# Interface mutations in a nanobody designed against a *Sphingopyxis* toxin

The target was a toxin from *Sphingopyxis*.

Target sequence: MTRYTLSPAAKHDITEIWLYTADQWGVDQADEYVRQIEDNLYKVAVGLRIAQPFDRHWKIRSGHHLCVFSKAADHKIHVIRILHERMDIPSQERP

Starting nanobody, numbered sequentially along the chain: DVQLQESGGGSVQAGGSLTLSCTASGLVDSIFRMGWYRQAPGKERELIATIIIVGRTYYKDSVQGRFIITRDNTGDNTKSTVTLQMNRLKPEDTAVYYCNTFEGFTRENTWGQGTRVTVSS

Computed backbone of the complex, before any changes:
């Protein structure tokens, strides 16, 4: 049983990350980068890494990306987005 | 774990076409990407075509426009089948072609047994 799930948007995010990384540094590097993202998400799920609050959710950094997620029952997490660290996200209006 | 069943391959003359097929079974929901590597004599194994979890494709430049990878998205949730249509084959396409799944979320690769493709002048 997996410790996390990816939203449809997060699946697209990780796909674009893989494609960009493969184009820039090759397939082996792209595979390894994706493995690192998975490893960091796993560490959060099992309590080996502490996430920071982010809006109504949580975040962790993996390499040059921020994984934004919500917490679910049974020590599972739901990944909402995987965003590049340089994405200038202006302060959004608070709901 | 994921298990792979390969089919297709064989010998053709330059300019011909071949189709490879690969069916993954077992933990198919964990597959991040699925496709083919090839290894020509004296060369290293290289990724030539793959489909990523959302259906986006990646091709090595030397096969772009000649090879087409597709995935069956309407089938049984316990199996995932991809097909590689190889057109306008050249002698340099001669290699053993390996179906591969990469499970980035489990950090595992699974490899097929390999399918020989021979393209004669």
């Amino acid at each position: 049983m997996t410790r996390y799930t990816l939203s449809p948007a997060a699946k697209h995010d990780i796909t674009e990350i893989w494609l960009y990384t493969a184009d820039q540094w090759g397939v082996d590097q792209a595979d390894e980068y994706v493995r690192q993202i998975e490893d960091n998400l796993y560490k959060v799920a099992v309590g080996l890494r502490i996430a920071q609050p982010f809006d109504r959710h949580w975040k962790i950094r993996s390499g040059h990306h921020l994984c934004v997620f919500s917490k679910a029952a049974d020590h599972k997490i739901h990944v909402i987005r995987i965003l590049h660290e340089r994405m200038d996200i202006p302060s959004q209006e608070r709901p | 774990d994921v298990q792979l069943q390969e089919s297709g391959g064989g010998s053709v003359q330059a300019g011909g076409s071949l189709t490879l097929s690969c069916t993954a079974s077992g933990l198919v929901d964990s597959i991040f990407r699925m496709g083919w590597y090839r290894q020509a004599p004296g060369k290293e194994r290289e990724l030539i075509a793959t489909i990523i979890i959302v259906g986006r494709t990646y091709y090595k430049d030397s096969v772009q426009g000649r090879f087409i990878i597709t995935r069956d998205n309407t089938g049984d949730n316990t199996k995932s089948t991809v097909t590689l249509q190889m057109n306008r084959l050249k002698p340099e396409d001669t290699a053993v072609y390996y179906c591969n799944t990469f499970e980035g979320f489990t950090r595992e690769n699974t490899w097929g047994q390999g399918t020989r493709v021979t393209v004669s002048s």

All structures were computed rather than measured, and each change in binding reflects how a structure prediction rated that variant's interface.

## The CDR1 ring and other hydrophobic contacts

The interaction made by the F32I variant was predicted to lose much of its strength against the baseline, the best design so far and here the starting nanobody. In CDR1, F32 had rested against target I14, W18 and V34. With isoleucine, the binder could not be placed reliably, suggesting that a smaller, branched side chain could not replace the flat ring on this hydrophobic patch.

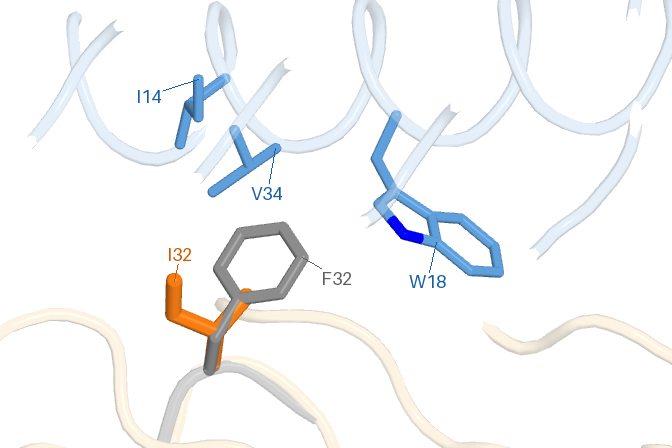
F32I laid onto the baseline pose near target I14, W18 and V34, with the old side chain gray, the new one orange and target residues blue. The close-ups each come from a single predicted structure, whose polar contacts are dashed; the description keeps to bonds found in a majority of the models.

With F32M/F105R, predicted binding suffered severely. The design removed both the CDR1 ring and a CDR3 ring that had touched target Y4 and E38. No dependable model of the complex emerged, and the loss could not be divided between the flexible methionine and the charged arginine.

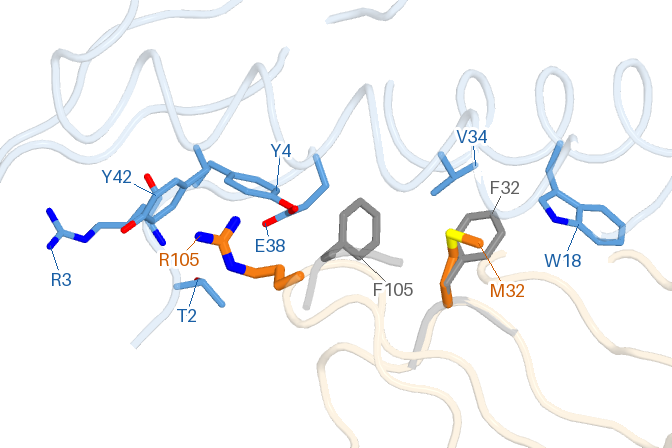
F32M/F105R laid onto the baseline pose, near target Y4, W18, V34 and E38.

Where T50S was made in CDR2, the binder's predicted affinity slipped. Threonine had touched target W18, whereas serine made no consistent contact. The missing methyl group may have helped cover the tryptophan in this baseline.

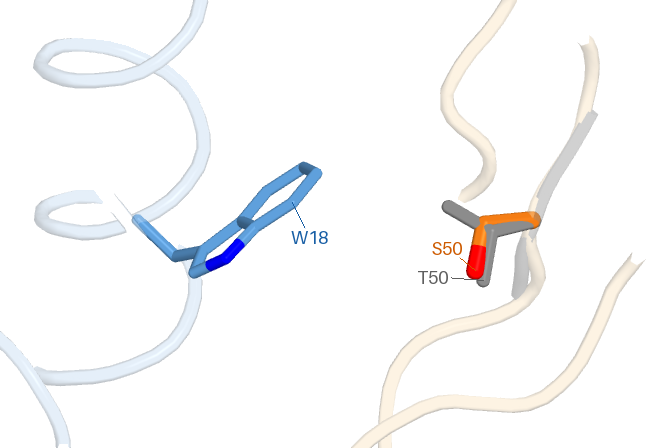
T50S beside target W18.

With F105W, the modelled hold on the target was essentially unchanged. Tryptophan kept the contact with target E38 and exchanged Y4 for L6. The site apparently had room for a larger ring but did not reward it, and the baseline kept F105.

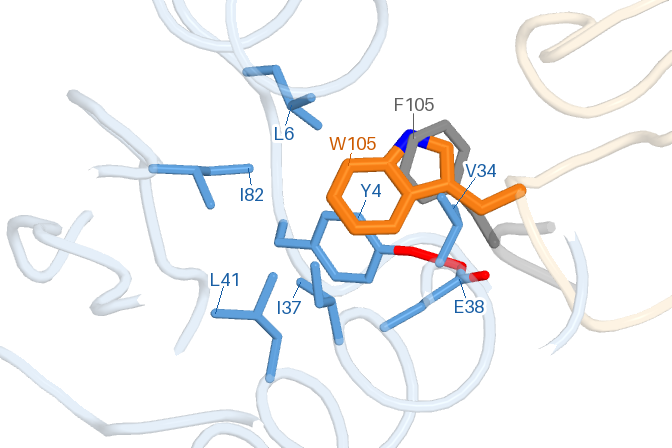
F105W among target Y4, L6 and E38.

The F32L variant was predicted to interact far more weakly than the baseline. Like isoleucine, leucine left the binder's placement uncertain, where phenylalanine had met target I14, W18 and V34. Hydrophobicity alone therefore seemed insufficient, and the ring's size and shape probably mattered.

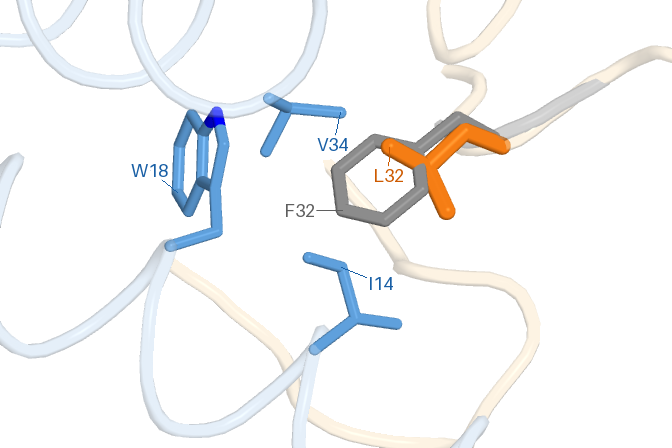
F32L laid onto the baseline pose, near target I14, W18 and V34.

## CDR2 and CDR3 along the target helices

With R56Y in CDR2, predicted binding suffered. Arginine had lain along target T15 and L19 and formed a salt bridge with E16. Tyrosine kept the nonpolar contacts and added target H12, but gave up the charge pair, which plausibly explained the loss. Binder T50 also parted from target W18.

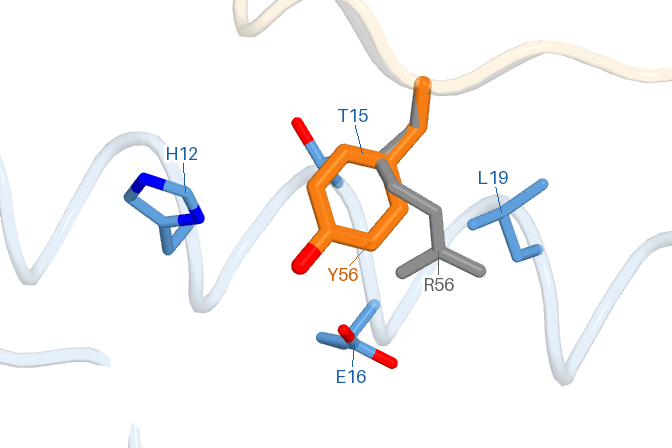
R56Y with target H12, T15, E16 and L19.

Where F105I was made, computed affinity was roughly preserved. Isoleucine still touched target Y4, though no longer E38. Unlike position 32, this position seemed content with an aliphatic side chain of some bulk. The baseline remained as it was.

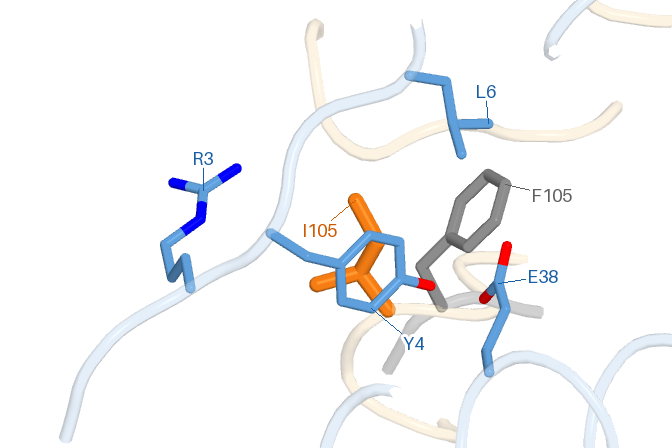
F105I near target Y4, L6 and E38.

With F102Y in CDR3, the predicted hold loosened. Phenylalanine had leaned against target D31 and R35. Tyrosine stayed on D31 and hydrogen-bonded to its backbone, but left R35, while binder T50 lost target W18. The new bond apparently did not repay the cost of accommodating a hydroxyl group.

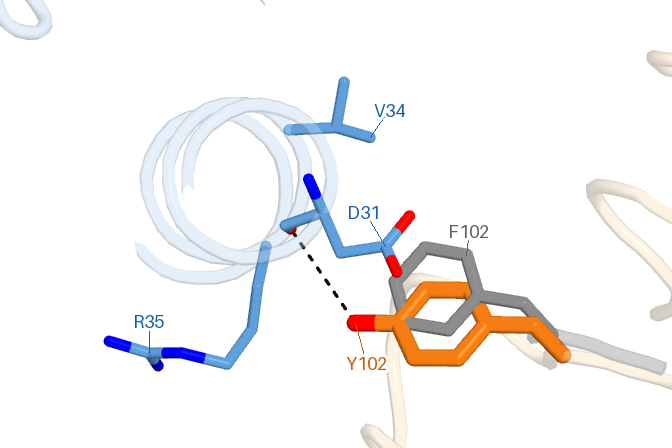
F102Y beside target D31, V34 and R35.

The interaction made by the F102E/R107N variant lost a great deal of predicted strength. In the baseline, F102 had covered target D31 and R35, while R107 had formed salt bridges with target E32 and D39 and lain against the similarly charged R35. The variant had no trustworthy bound arrangement, so neither mutation could be judged separately.

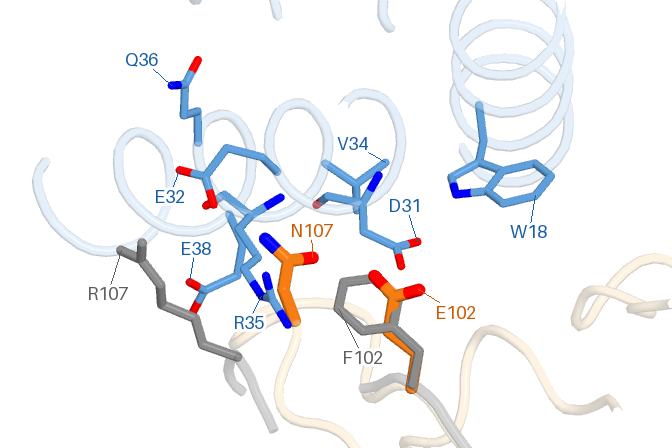
F102E/R107N laid onto the baseline pose, near target D31, E32 and R35.

With I52F/I53F in CDR2, predicted binding improved, and this design became the baseline. F52 covered the same target residues as isoleucine had, T15, W18 and L19, while F53 kept K11 and also reached L6. The broader rings probably buried more surface, although their separate contributions were unknown. Binder T50 no longer touched target W18, so that contact was dispensable in this setting.

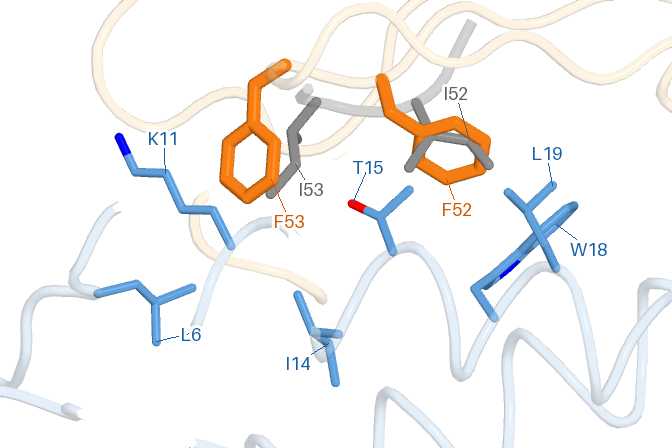
I52F/I53F against target L6, K11, T15, W18 and L19.

## The CDR3 loop and its surroundings

Where G104S was made, predicted affinity climbed, and the mutation was carried forward. Glycine had only grazed target E38, whereas serine hydrogen-bonded to it, in place of a bond from the binder's F105 backbone. The backbones of binder E103 and E108 gained hydrogen bonds to target R35, and F105 reached target T2. A small hydroxyl-bearing residue suited the carboxylate and may have settled the surrounding loop.

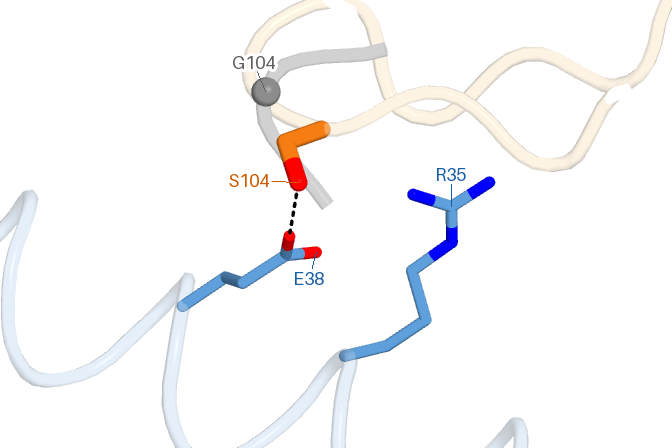
G104S with target R35 and E38.

With F32I/E108F, the modelled hold loosened greatly. F32 had contacted target I14, T15, W18 and V34, but isoleucine merely brushed L6 and E38, and binder Y58 lost target L19. In CDR3, F108 retained the backbone hydrogen bond to target R35. The earlier result for F32I alone made it the likelier cause, although E108F was never tested separately.

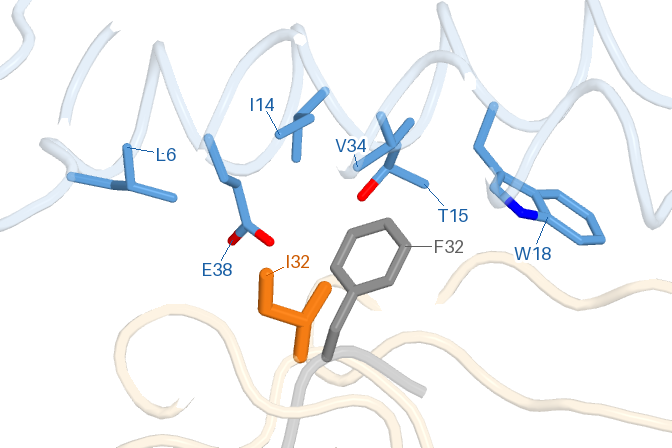
The F32I mutation of this design, with target L6, I14, T15, W18, V34 and E38.

The F105A variant was predicted to interact much more weakly than the baseline. Phenylalanine had rested on target T2 and Y4, while alanine scarcely reached T2. Binder F102 also lost target D31 and R35, and the E103 backbone lost its bond to R35. Since tryptophan and isoleucine had been tolerated earlier, hydrophobic bulk here probably helped anchor the loop.

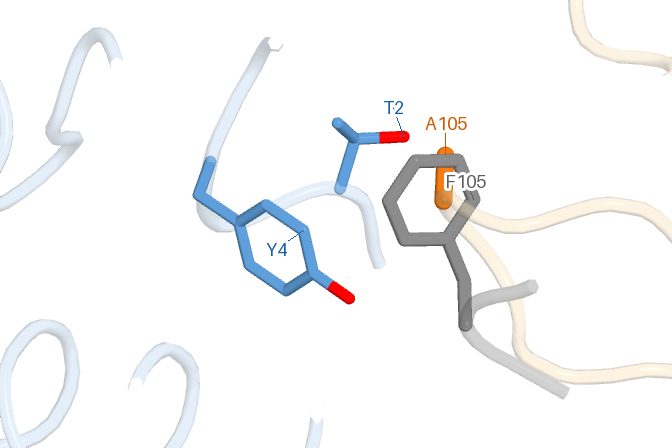
F105A near target T2 and Y4.

With R107G, predicted binding improved, giving a new baseline. Arginine had formed a salt bridge with target D39 and lain against R35, which glycine hardly touched. Binder F53 gained target I14, S104 closed against E38, and F105 reached Y42. Meanwhile, binder F32 left target T15, and F102 and the E103 backbone left R35. Removing a positive charge beside target R35, or freeing the loop, may have outweighed the lost salt bridge.

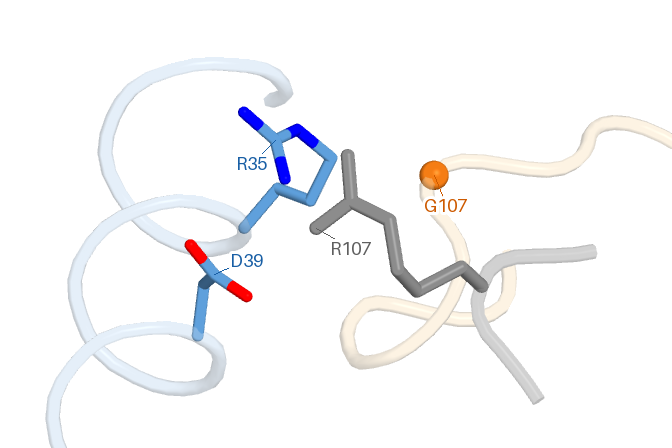
R107G beside target R35 and D39.

## Position 102 and target D31

Where F102E was made alone, predicted affinity fell steeply. The ring had rested on target D31, but glutamate found no lasting partner, plausibly because the two acids repelled each other. Binder F32 shifted from target W18 and V34 to I14, F53 lost I14, and F105 gained L6, so the disturbance extended well beyond the mutated residue.

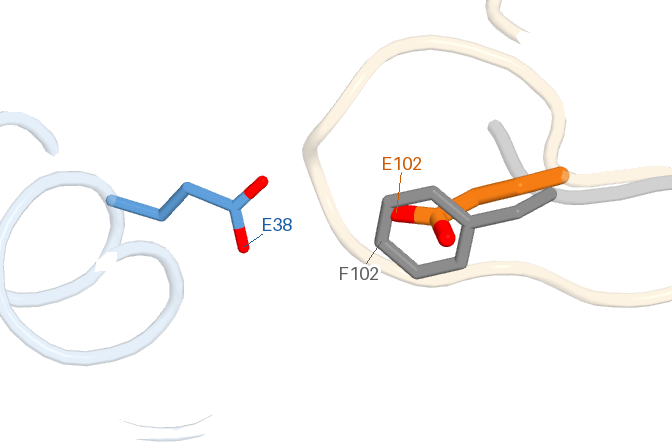
F102E with target E38, the baseline binder laid onto the variant's pose.

With F102W, the predicted hold was about the same, and the baseline kept F102. Tryptophan maintained contact with target D31 and extended to V34. Binder F32 gained target I14 while F105 lost Y4. A large, mostly nonpolar ring thus appeared acceptable, with gains and losses perhaps cancelling.

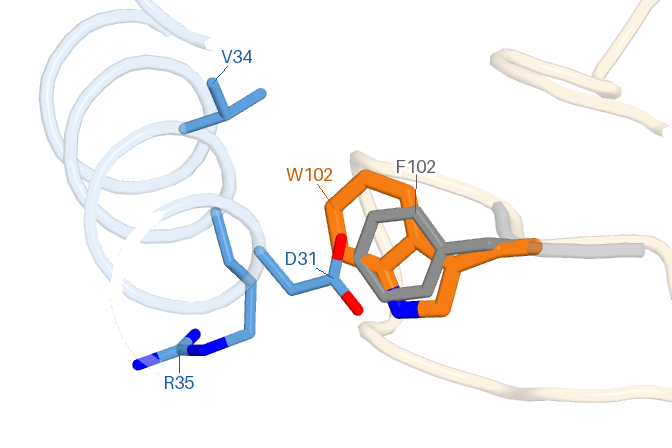
F102W against target D31, V34 and R35.

The interaction made by the F102H variant lost predicted strength against the baseline. Histidine only skimmed target D31, where phenylalanine had sat closely. Binder S104 lost its hydrogen bond and close contact with target E38, and F53 lost I14, though F105 gained T2. The smaller, more polar ring probably supported the loop less well.

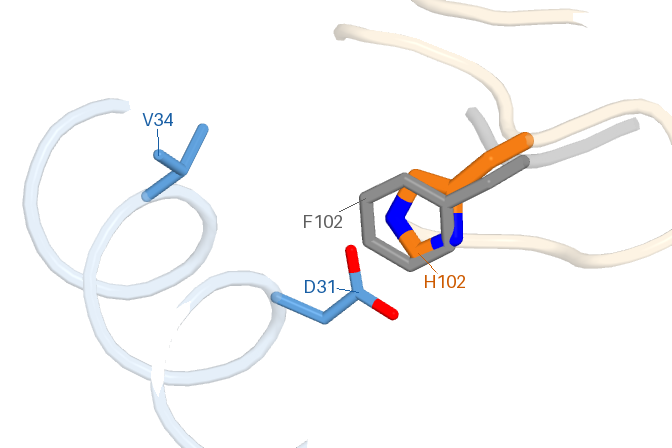
F102H near target D31 and V34.

With R56V/F102I, predicted binding suffered heavily. Valine touched target K11 and T15, giving up arginine's contact with L19 and salt bridge with E16, while I102 still met target D31. The binder shifted as a whole: F32 moved to target D31, R35 and E38, both F32 and R33 left target W18, and F52 left T15. Either mutation could have driven the rearrangement.

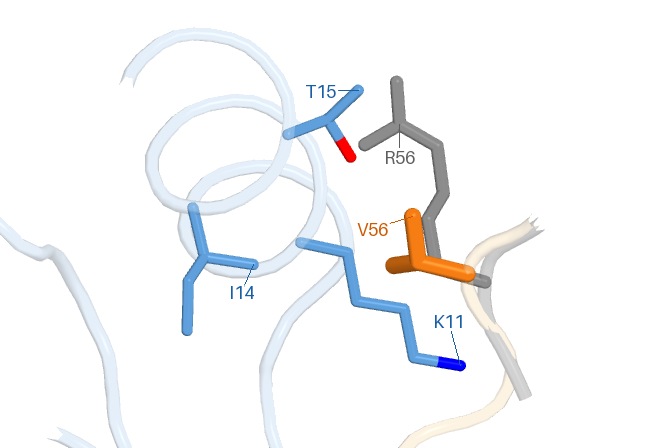
The R56V mutation of this design with target K11, I14 and T15, the baseline binder laid onto the variant's pose.

## The interface as a whole

The best design carried I52F/I53F/G104S/R107G. Its interface was modelled with confidence, and it was predicted to bind far better than the starting nanobody.

Final sequence: DVQLQESGGGSVQAGGSLTLSCTASGLVDSIFRMGWYRQAPGKERELIATIFFVGRTYYKDSVQGRFIITRDNTGDNTKSTVTLQMNRLKPEDTAVYYCNTFESFTGENTWGQGTRVTVSS

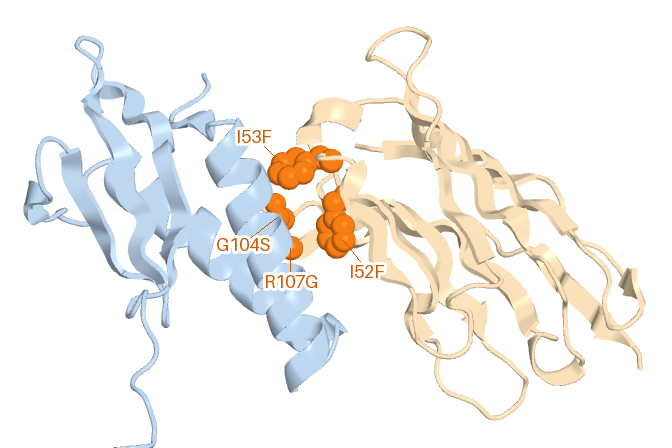
The final complex, with the target pale blue, the binder pale orange and side chains that differ from the start as orange spheres.

The predictions favored a hydrophobic core around target W18, enclosed by binder F32, R33, L47, F52 and Y58. Position 32 needed phenylalanine among the residues tried. Along the same target helix, the paired rings at 52 and 53 were favored, as was R56 opposite target E16. Binder R33 paired with target D31 and V54 covered K11, H12 and T15, although neither was varied.

In CDR3, the predictions favored phenylalanine or tryptophan at 102 against target D31, serine at 104 to bond with E38, a bulky hydrophobic residue at 105 near Y4, and glycine over arginine at 107 beside R35. They argued against aliphatic replacements at 32, losing the positive charge at 56, acidic or more polar side chains at 102, and trimming 105 to alanine.